Interface mutations in a minibinder against a DksA/TraR zinc finger protein

The target is a zinc finger DksA/TraR C4-type domain-containing protein from Gammaproteobacteria.

Target sequence: MPAEAELTSAEIKELFDLLLSKREMLESQLSESRDALKPVALDQTLQGRVSRMDAIQQQGVAVSAHKHTSTTLQKVASALKRFETQEFGYCRKCEEPIGYGRLKAQPESALCLSCQSSLDNQ

Starting binder sequence: SEAARQRKKEQIELAIEYVKDSMVSAREAMEDAEENGTGEELEQAKKDYSEAVIDLTARLAKLRRLLREVEAQ

Backbone model:
Amino acid sequence: MPAEAELTSAEIKELFDLLLSKREMLESQLSESRDALKPVALDQTLQGRVSRMDAIQQQGVAVSAHKHTSTTLQKVASALKRFETQEFGYCRKCEEPIGYGRLKAQPESALCLSCQSSLDNQ
Amino acid sequence: SEAARQRKKEQIELAIEYVKDSMVSAREAMEDAEENGTGEELEQAKKDYSEAVIDLTARLAKLRRLLREVEAQ
Repeated sequence: MPAEAELTSAEIKELFDLLLSKREMLESQLSESRDALKPVALDQTLQGRVSRMDAIQQQGVAVSAHKHTSTTLQKVASALKRFETQEFGYCRKCEEPIGYGRLKAQPESALCLSCQSSLDNQ
Repeated sequence: SEAARQRKKEQIELAIEYVKDSMVSAREAMEDAEENGTGEELEQAKKDYSEAVIDLTARLAKLRRLLREVEAQ
């Protein structure tokens, strides 16, 4: 496979701005999903119990979606901190360049495609 | 190499921007709590702000030191 090129200064600035924009987007998504985590008003009748089960299941889906957004936000924050240690743009496992294409699509990536694939298959 | 040094410098400079932006955000959150917060909410906000300022100030100092080191190479 061809070796990935190191990021240019322009690409580093672009990806930094992309991370800041993604952080803002994810923070907004977490704020919007907060209402989906509120306790469900429950009815003690049989009809209310059936509605309660549907509402609890829907709340479970919303909690899972909120968790995935929160996890991605943590990855974005970690990527921003890698600028502090001059590690942004390099795979945390093999230390090779991750590559502009992968980072353009997913700037919070800490692993190159090969190392991510190896981790996912474990 | 000079290209590697420039990339390190750029990453440090961007990190400084991030810490400065985080300082502004922390102050805005504290101002909002002062305007709209109640007893317990305000006290938690003061604690959060104090911790954030301490952390961000230390990170900024370290980044400025690192930038000087890179520029001296």

All structures and binding effects are computed rather than measured, and may be mistaken.

1. The first design carries Asp21→Glu in helix 1 of the binder, where the aspartate forms a salt bridge with the target's Arg23. Predicted affinity decreases, and the starting sequence remains the running best. The variant cannot be placed reliably on the target. Since glutamate keeps the negative charge, its extra methylene group is the likely difficulty, perhaps moving the carboxylate away from the best position for pairing.

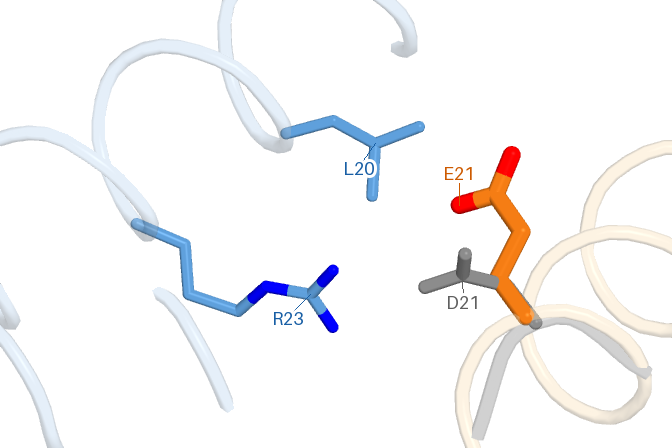
Asp21→Glu overlaid on the earlier pose, with the old side chain in gray, the new one in orange and the target's Leu20 and Arg23 in blue. These views use one predicted model apiece and draw its polar contacts as dashes; some don't hold up in repeat predictions, and the text doesn't count them.

2. Gln6→Leu and Arg7→Phe alter the beginning of helix 1. Gln6 only grazes the target's Ser9, whereas Arg7 pairs with target Glu6 and rests against target Ile12. The combination is predicted to be strongly deleterious, and no dependable binding mode emerges. Loss of the salt bridge is a plausible cause, although the effects of the two mutations cannot be separated.

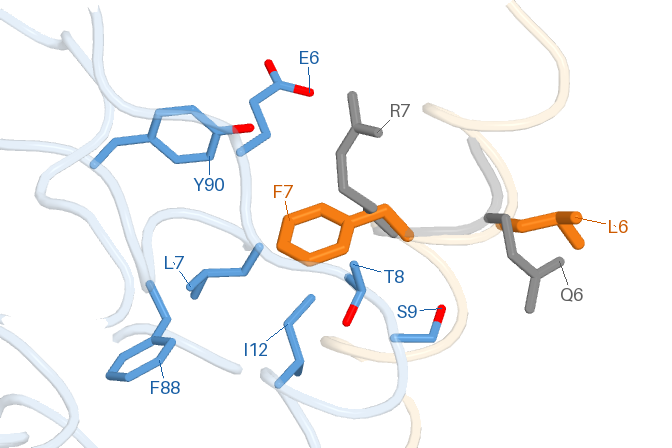
Gln6→Leu and Arg7→Phe on the earlier pose, near target Glu6, Ser9 and Ile12.

3. Ser25→Arg and Met30→Leu replace two helix 1 residues that have no persistent contact with the target. Predicted affinity increases greatly, and both mutations pass into the new running best. Arg25 forms a salt bridge with the target's Glu27 and lies against its Arg23, despite their like charges, while Leu30 stays out of the interface. The long arginine probably helps by reaching acidic surface that serine cannot, though leucine may also contribute through the binder's own fold.

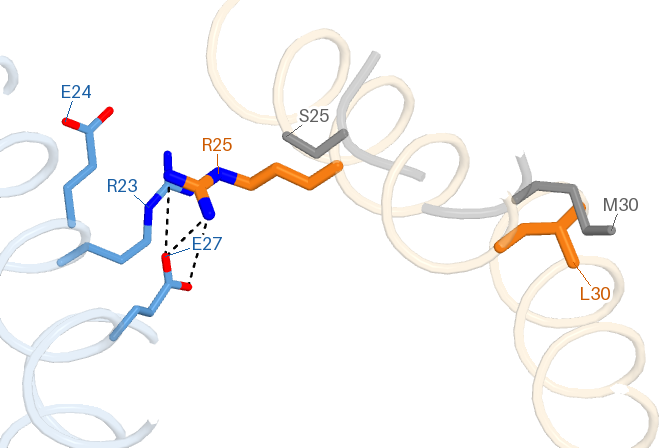
Ser25→Arg and Met30→Leu, with target Arg23, Glu24 and Glu27.

4. Ala15→Gly removes a methyl group in helix 1 that sits against the target's Phe83 and Glu84. The modelled interface deteriorates sharply, leaving the binder's position uncertain. Glycine both gives up a close nonpolar contact and makes a helix more flexible, and either effect could explain why so small a change costs so much.

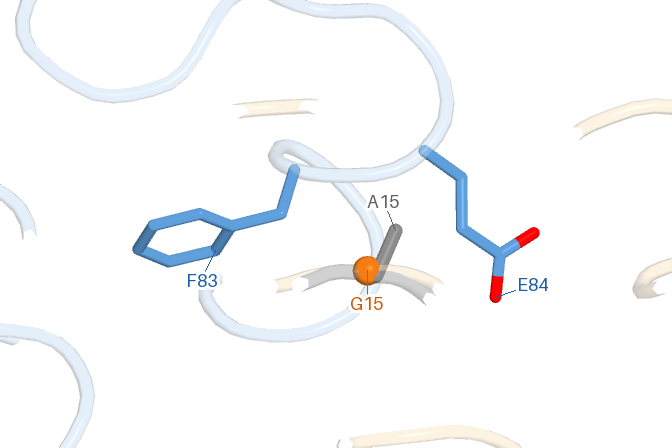
Ala15→Gly on the earlier pose, beside target Phe83 and Glu84.

5. Leu14→Phe and Leu63→Phe put an aromatic ring on each helix. Leu14, in helix 1, nestles among the target's Ile12, Lys13, Phe16 and Phe83, and Leu63, in helix 2, touches its Glu84. The pair is predicted to be very harmful. No trustworthy complex is obtained, so crowding by the larger, more rigid side chains is only an inference, and it could arise at either site.

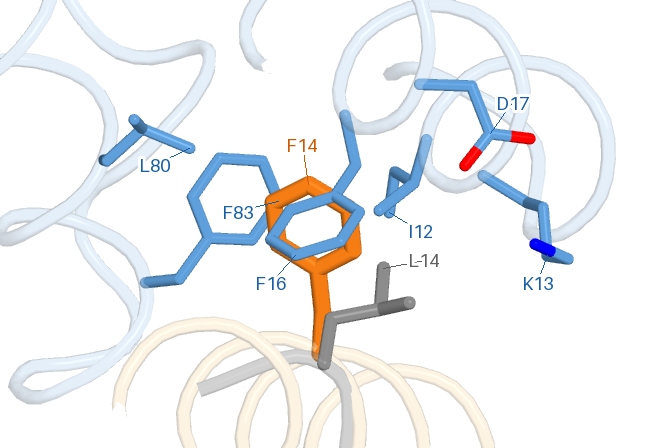
Leu14→Phe on the earlier pose, among target Ile12, Lys13, Phe16 and Phe83.

6. This design combines Gln6→Ala with Lys8→His in helix 1. The glutamine brushes the target's Ser9, and the lysine lies along its Gln86. A large decrease in predicted affinity follows, with no well-defined bound arrangement. Histidine is shorter than lysine and mostly uncharged, so it may fail to reproduce that contact, but a cost from the alanine cannot be excluded.

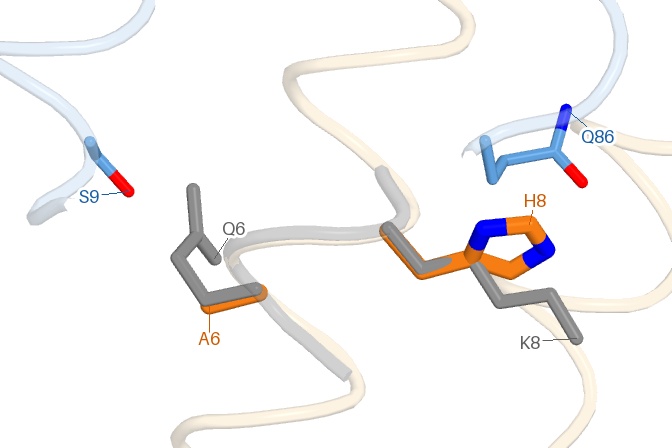
Gln6→Ala and Lys8→His on the earlier pose, with target Ser9 and Gln86.

7. Arg59→Thr changes a helix 2 residue that forms a salt bridge with the target's Glu84 while sitting close to its positively charged Lys81. The mutation is predicted to be highly deleterious, and the model cannot settle on a placement. A short, neutral threonine would remove both the attraction and the repulsion, which suggests that the salt bridge outweighs the nearby like charge. Threonine's lower helix propensity may add to the penalty.

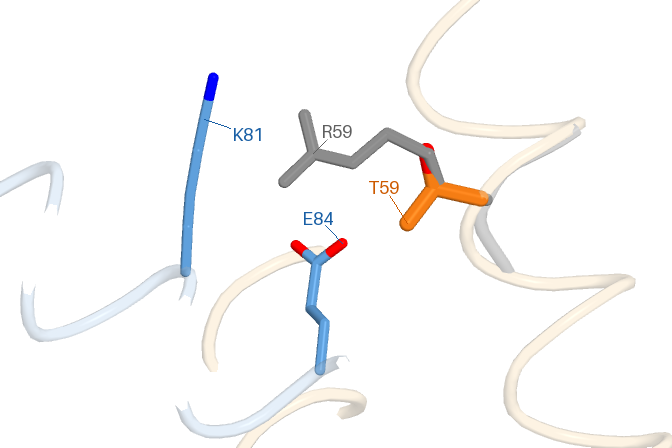
Arg59→Thr on the earlier pose, opposite target Lys81 and Glu84.

8. Asp21→Thr returns to the binder's salt-bridge partner for target Arg23. Predicted affinity decreases steeply, and the new contacts cannot be assigned with confidence. Threonine has no charge to offer the arginine. Taken with the glutamate in design 1, this implies that the position depends on both a negative charge and the short reach of aspartate.

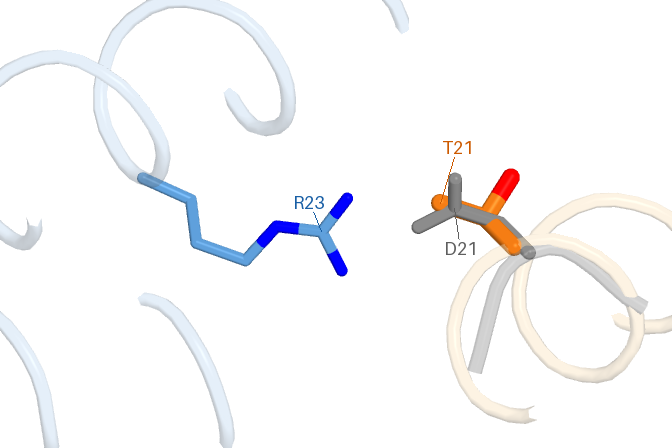
Asp21→Thr on the earlier pose, beside target Arg23.

9. Glu10→Gln and Leu14→Phe lie one turn apart in helix 1. Both original residues touch the target's Ile12, and the leucine also meets its Lys13, Phe16 and Phe83. The modelled interface deteriorates severely, with no reliable docking geometry. Phenylalanine at position 14 is shared with design 5, which makes it a suspect, although neutralizing Glu10 could matter as well.

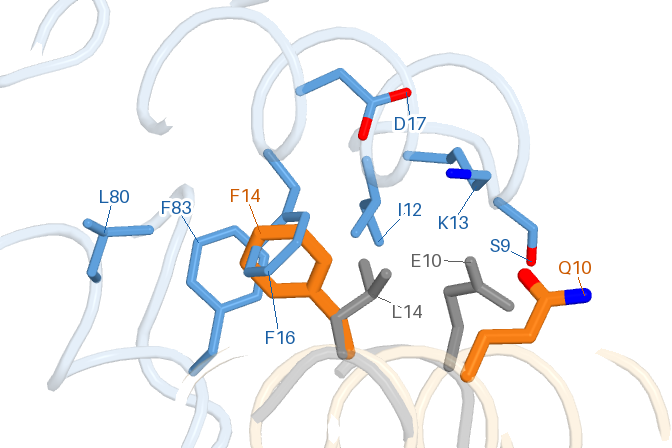
Glu10→Gln and Leu14→Phe on the earlier pose, near target Ile12, Lys13, Phe16 and Phe83.

10. Glu10→Thr is paired with Val19→Tyr, also in helix 1. The glutamate leans on the target's Ile12, and the valine only just reaches its Glu84. Together the mutations are predicted to be beneficial, and this design becomes the running best. Thr10 hydrogen-bonds to target Ser9 and fits against both Ser9 and Ile12, while Tyr19 contacts target Glu84 and donates a hydrogen bond to it. The binder's Arg59 also ceases to lie close to target Lys81. Either new hydroxyl group, or the reduced repulsion, could account for the gain.

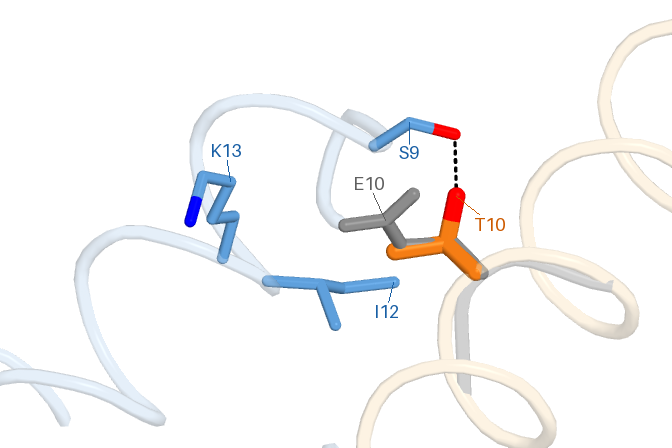
Glu10→Thr, with target Ser9, Ile12 and Lys13.

11. Tyr18→Arg replaces the helix 1 ring that covers the target's Phe16 and Leu80. The change is predicted to be very harmful, and the binder finds no convincing position. A flat aromatic side chain suits these hydrophobic residues, whereas arginine presumably covers them less well and brings a charge that is costly to bury.

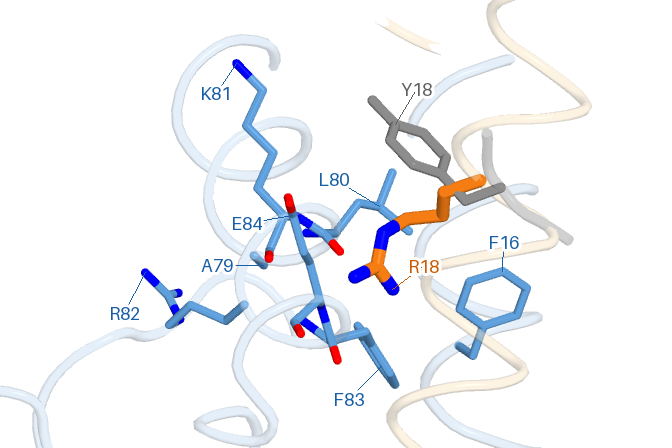
Tyr18→Arg on the earlier pose, near target Phe16, Leu80 and Lys81.

12. Ile12→Gln accompanies Leu14→Phe in helix 1. The binder's Ile12 touches target Gln86, and Leu14 occupies the patch formed by the target's Ile12, Lys13, Phe16 and Phe83. Predicted affinity decreases greatly, and the bound structure is unresolved. A third poor result with phenylalanine at position 14 strengthens the case that it fits badly, though each of these designs includes a second mutation.

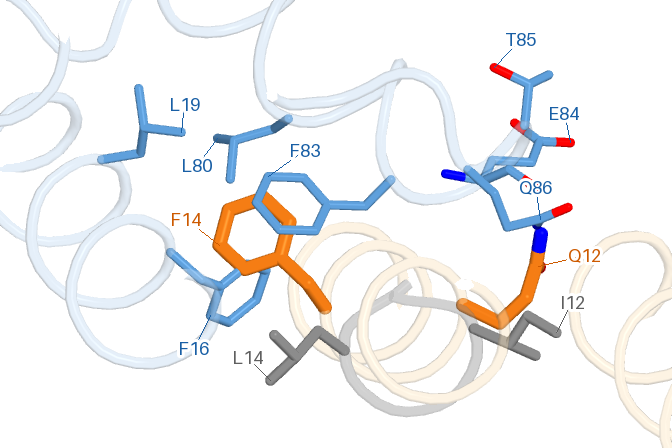
Ile12→Gln and Leu14→Phe on the earlier pose, with target Phe16, Phe83 and Gln86.

13. Lys8→Asn and Leu63→Val shorten one side chain on each helix, where the originals contact the target's Gln86 and Glu84, respectively. The modelled interface deteriorates markedly. The binder adopts a different pose, in which neither new residue keeps in touch with the target. These peripheral contacts may help to hold the original orientation, but their separate contributions are unknown.

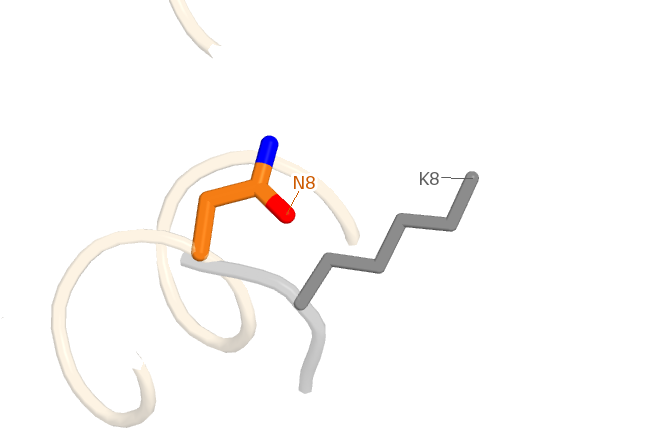
Lys8→Asn, with the old binder overlaid on the new pose and no target residue near enough to draw.

14. Ile12→Val and Tyr19→Arg are made together in helix 1. The isoleucine rests on the target's Gln86, and the tyrosine lies against and hydrogen-bonds to its Glu84. This pairing is predicted to be strongly deleterious. The binder sits differently, and neither Val12 nor Arg19 makes a lasting contact. Arginine might be expected to pair with Glu84, yet no such bridge appears, and the contacts do not reveal which mutation drives the shift.

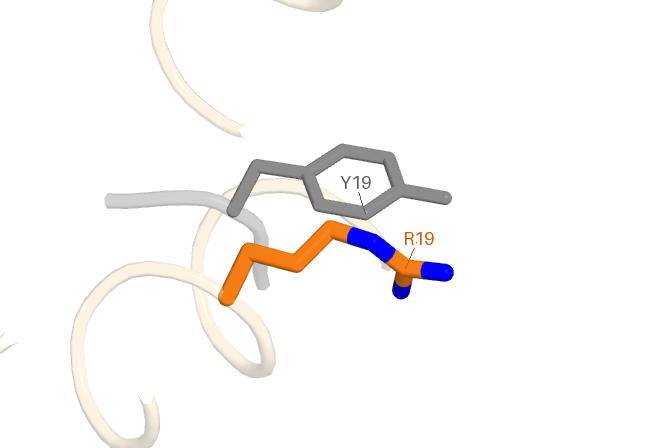
Tyr19→Arg, with the old binder overlaid on the new pose and no target residue within drawing range.

15. Gln11→Tyr alters a helix 1 residue that sits among the target's Ile12, Phe83, Gln86 and Phe88 and hydrogen-bonds to the Phe88 backbone. The modelled interface improves, giving a new running best. Tyr11 retains the same partners and the backbone hydrogen bond, so its ring probably fills this largely nonpolar site more completely. Elsewhere, binder Glu17 gains contact with target Phe16 but approaches the like-charged target Asp17. Binder Ile12 loses its contact with target Gln86, and binder Arg25 gives up a salt bridge to target Glu24 while keeping the one to Glu27.

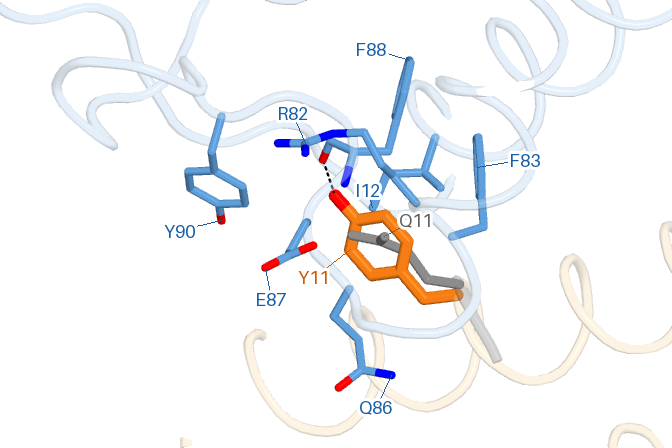
Gln11→Tyr, among target Ile12, Phe83, Gln86 and Phe88.

16. Leu14→Lys is a single mutation at the binder position enclosed by the target's Ile12, Lys13, Phe16 and Phe83. Predicted affinity decreases sharply, and no credible complex results. Lysine would bring a positive charge into hydrophobic surroundings and next to target Lys13, so desolvation and repulsion are both likely penalties.

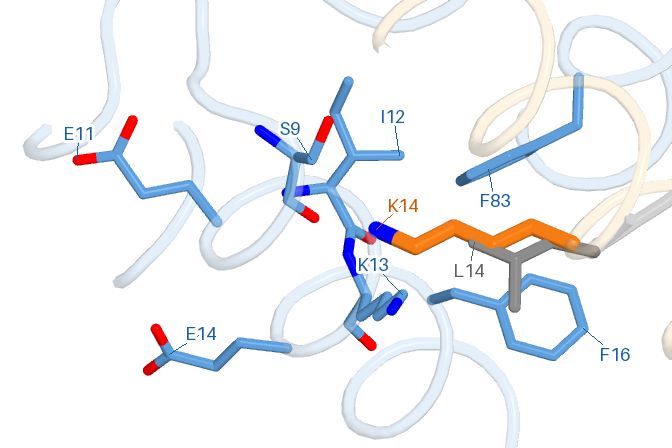
Leu14→Lys on the earlier pose, with target Ile12, Lys13, Phe16 and Phe83.

17. Tyr19→Ile exchanges the binder's hydrogen-bonding ring beside target Glu84 for a branched aliphatic group. The mutation is predicted to be roughly neutral, and the running best keeps its tyrosine. Ile19 makes only a glancing contact with Glu84, and binder Tyr18 no longer touches target Lys81. The hydrogen bond from position 19 thus seems dispensable here, which hints, without proving it, that Thr10 supplies much of the gain in design 10.

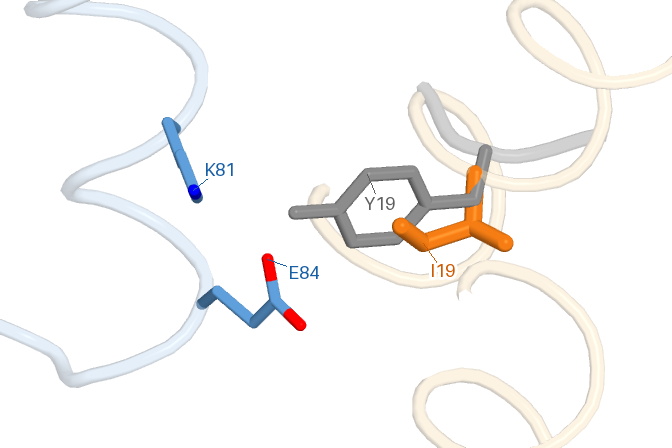
Tyr19→Ile, beside target Lys81 and Glu84.

18. Tyr11→His and Ala15→Tyr affect adjacent turns of helix 1. Tyr11 contacts the target's Ile12, Phe83, Gln86 and Phe88, bonding to the backbone of the last, and Ala15 abuts its Phe83 and Glu84. The double mutation is predicted to be severely harmful and leaves the binding geometry in doubt. A tyrosine may not fit in the space occupied by alanine, and histidine may fill the neighbouring site poorly; either could be responsible.

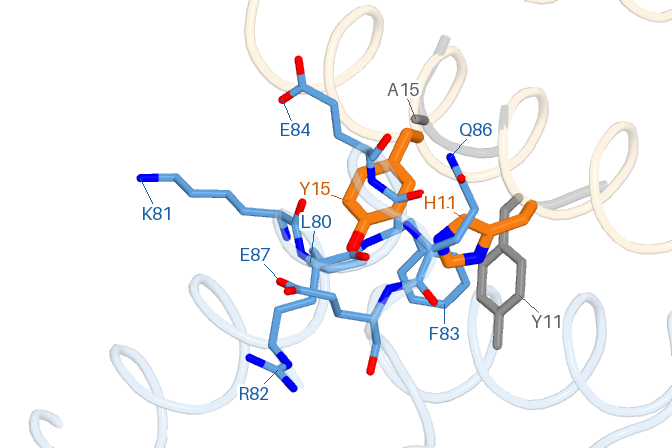
Tyr11→His and Ala15→Tyr on the earlier pose, near target Phe83, Glu84 and Gln86.

19. Gln6→Ser is combined with Leu14→Tyr in helix 1. Gln6 makes a backbone hydrogen bond with the target's Ser9, and Leu14 meets its Ile12, Lys13, Phe16 and Phe83. Predicted affinity decreases, so neither mutation is kept. Ser6 preserves the backbone bond and adds another hydrogen bond to Ser9, while Tyr14 retains three of the leucine's partners but loses target Ile12. Poorer packing at position 14 plausibly outweighs the added bond, although neither change is tested alone.

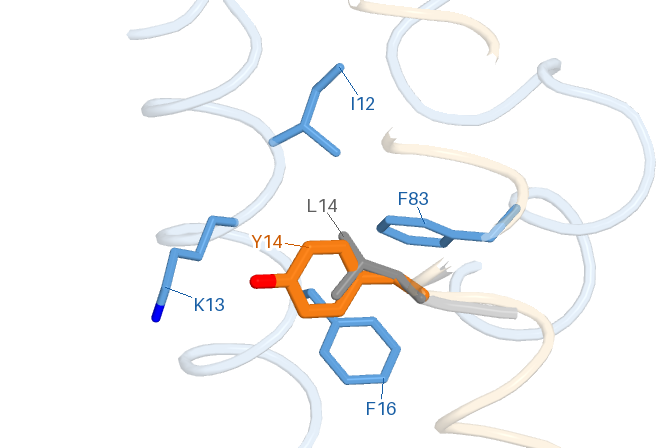
Leu14→Tyr, with target Ile12, Lys13, Phe16 and Phe83.

The best design overall is design 15, which carries Glu10→Thr, Gln11→Tyr, Val19→Tyr, Ser25→Arg and Met30→Leu. Its interface is modelled with confidence, and its predicted binding is far better than that of the starting sequence.

Final binder sequence: SEAARQRKKTYIELAIEYYKDSMVRAREALEDAEENGTGEELEQAKKDYSEAVIDLTARLAKLRRLLREVEAQ

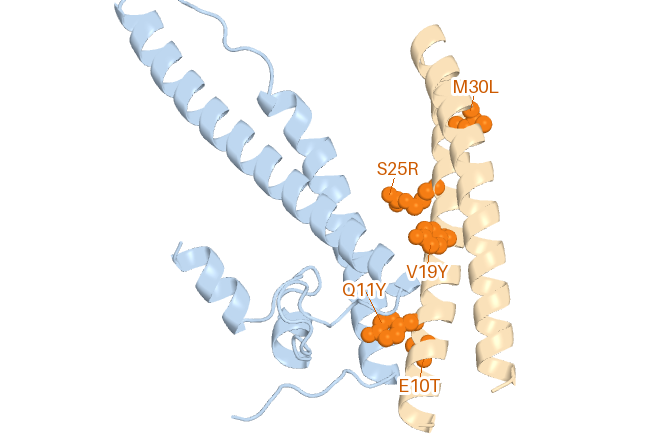
The final complex, with the target in pale blue, the binder in pale orange and side chains that differ from the start as orange spheres.

For this target, the predictions favor a binder helix that covers the hydrophobic surface formed by Ile12, Phe16, Leu80, Phe83 and Phe88. On the binder, this means a tyrosine at position 11 that combines packing with a hydrogen bond to the target backbone, leucine at 14, a small alanine at 15 and an aromatic ring at 18. Around this core they favor complementary charges, with binder Arg7, Asp21, Arg25 and Arg59 facing target Glu6, Arg23, Glu27 and Glu84, respectively. A small hydroxyl-bearing residue at binder position 10 appears to suit target Ser9, and position 19 accepts tyrosine or isoleucine.

The predictions disfavor positive charge at binder positions 14 and 18, glycine at 15, a longer or neutral residue at 21, and threonine in place of Arg59. On the weaker evidence of paired mutations, they also argue against aromatic rings at 7, 14 and 15, and against shortening the binder's Lys8 and Leu63.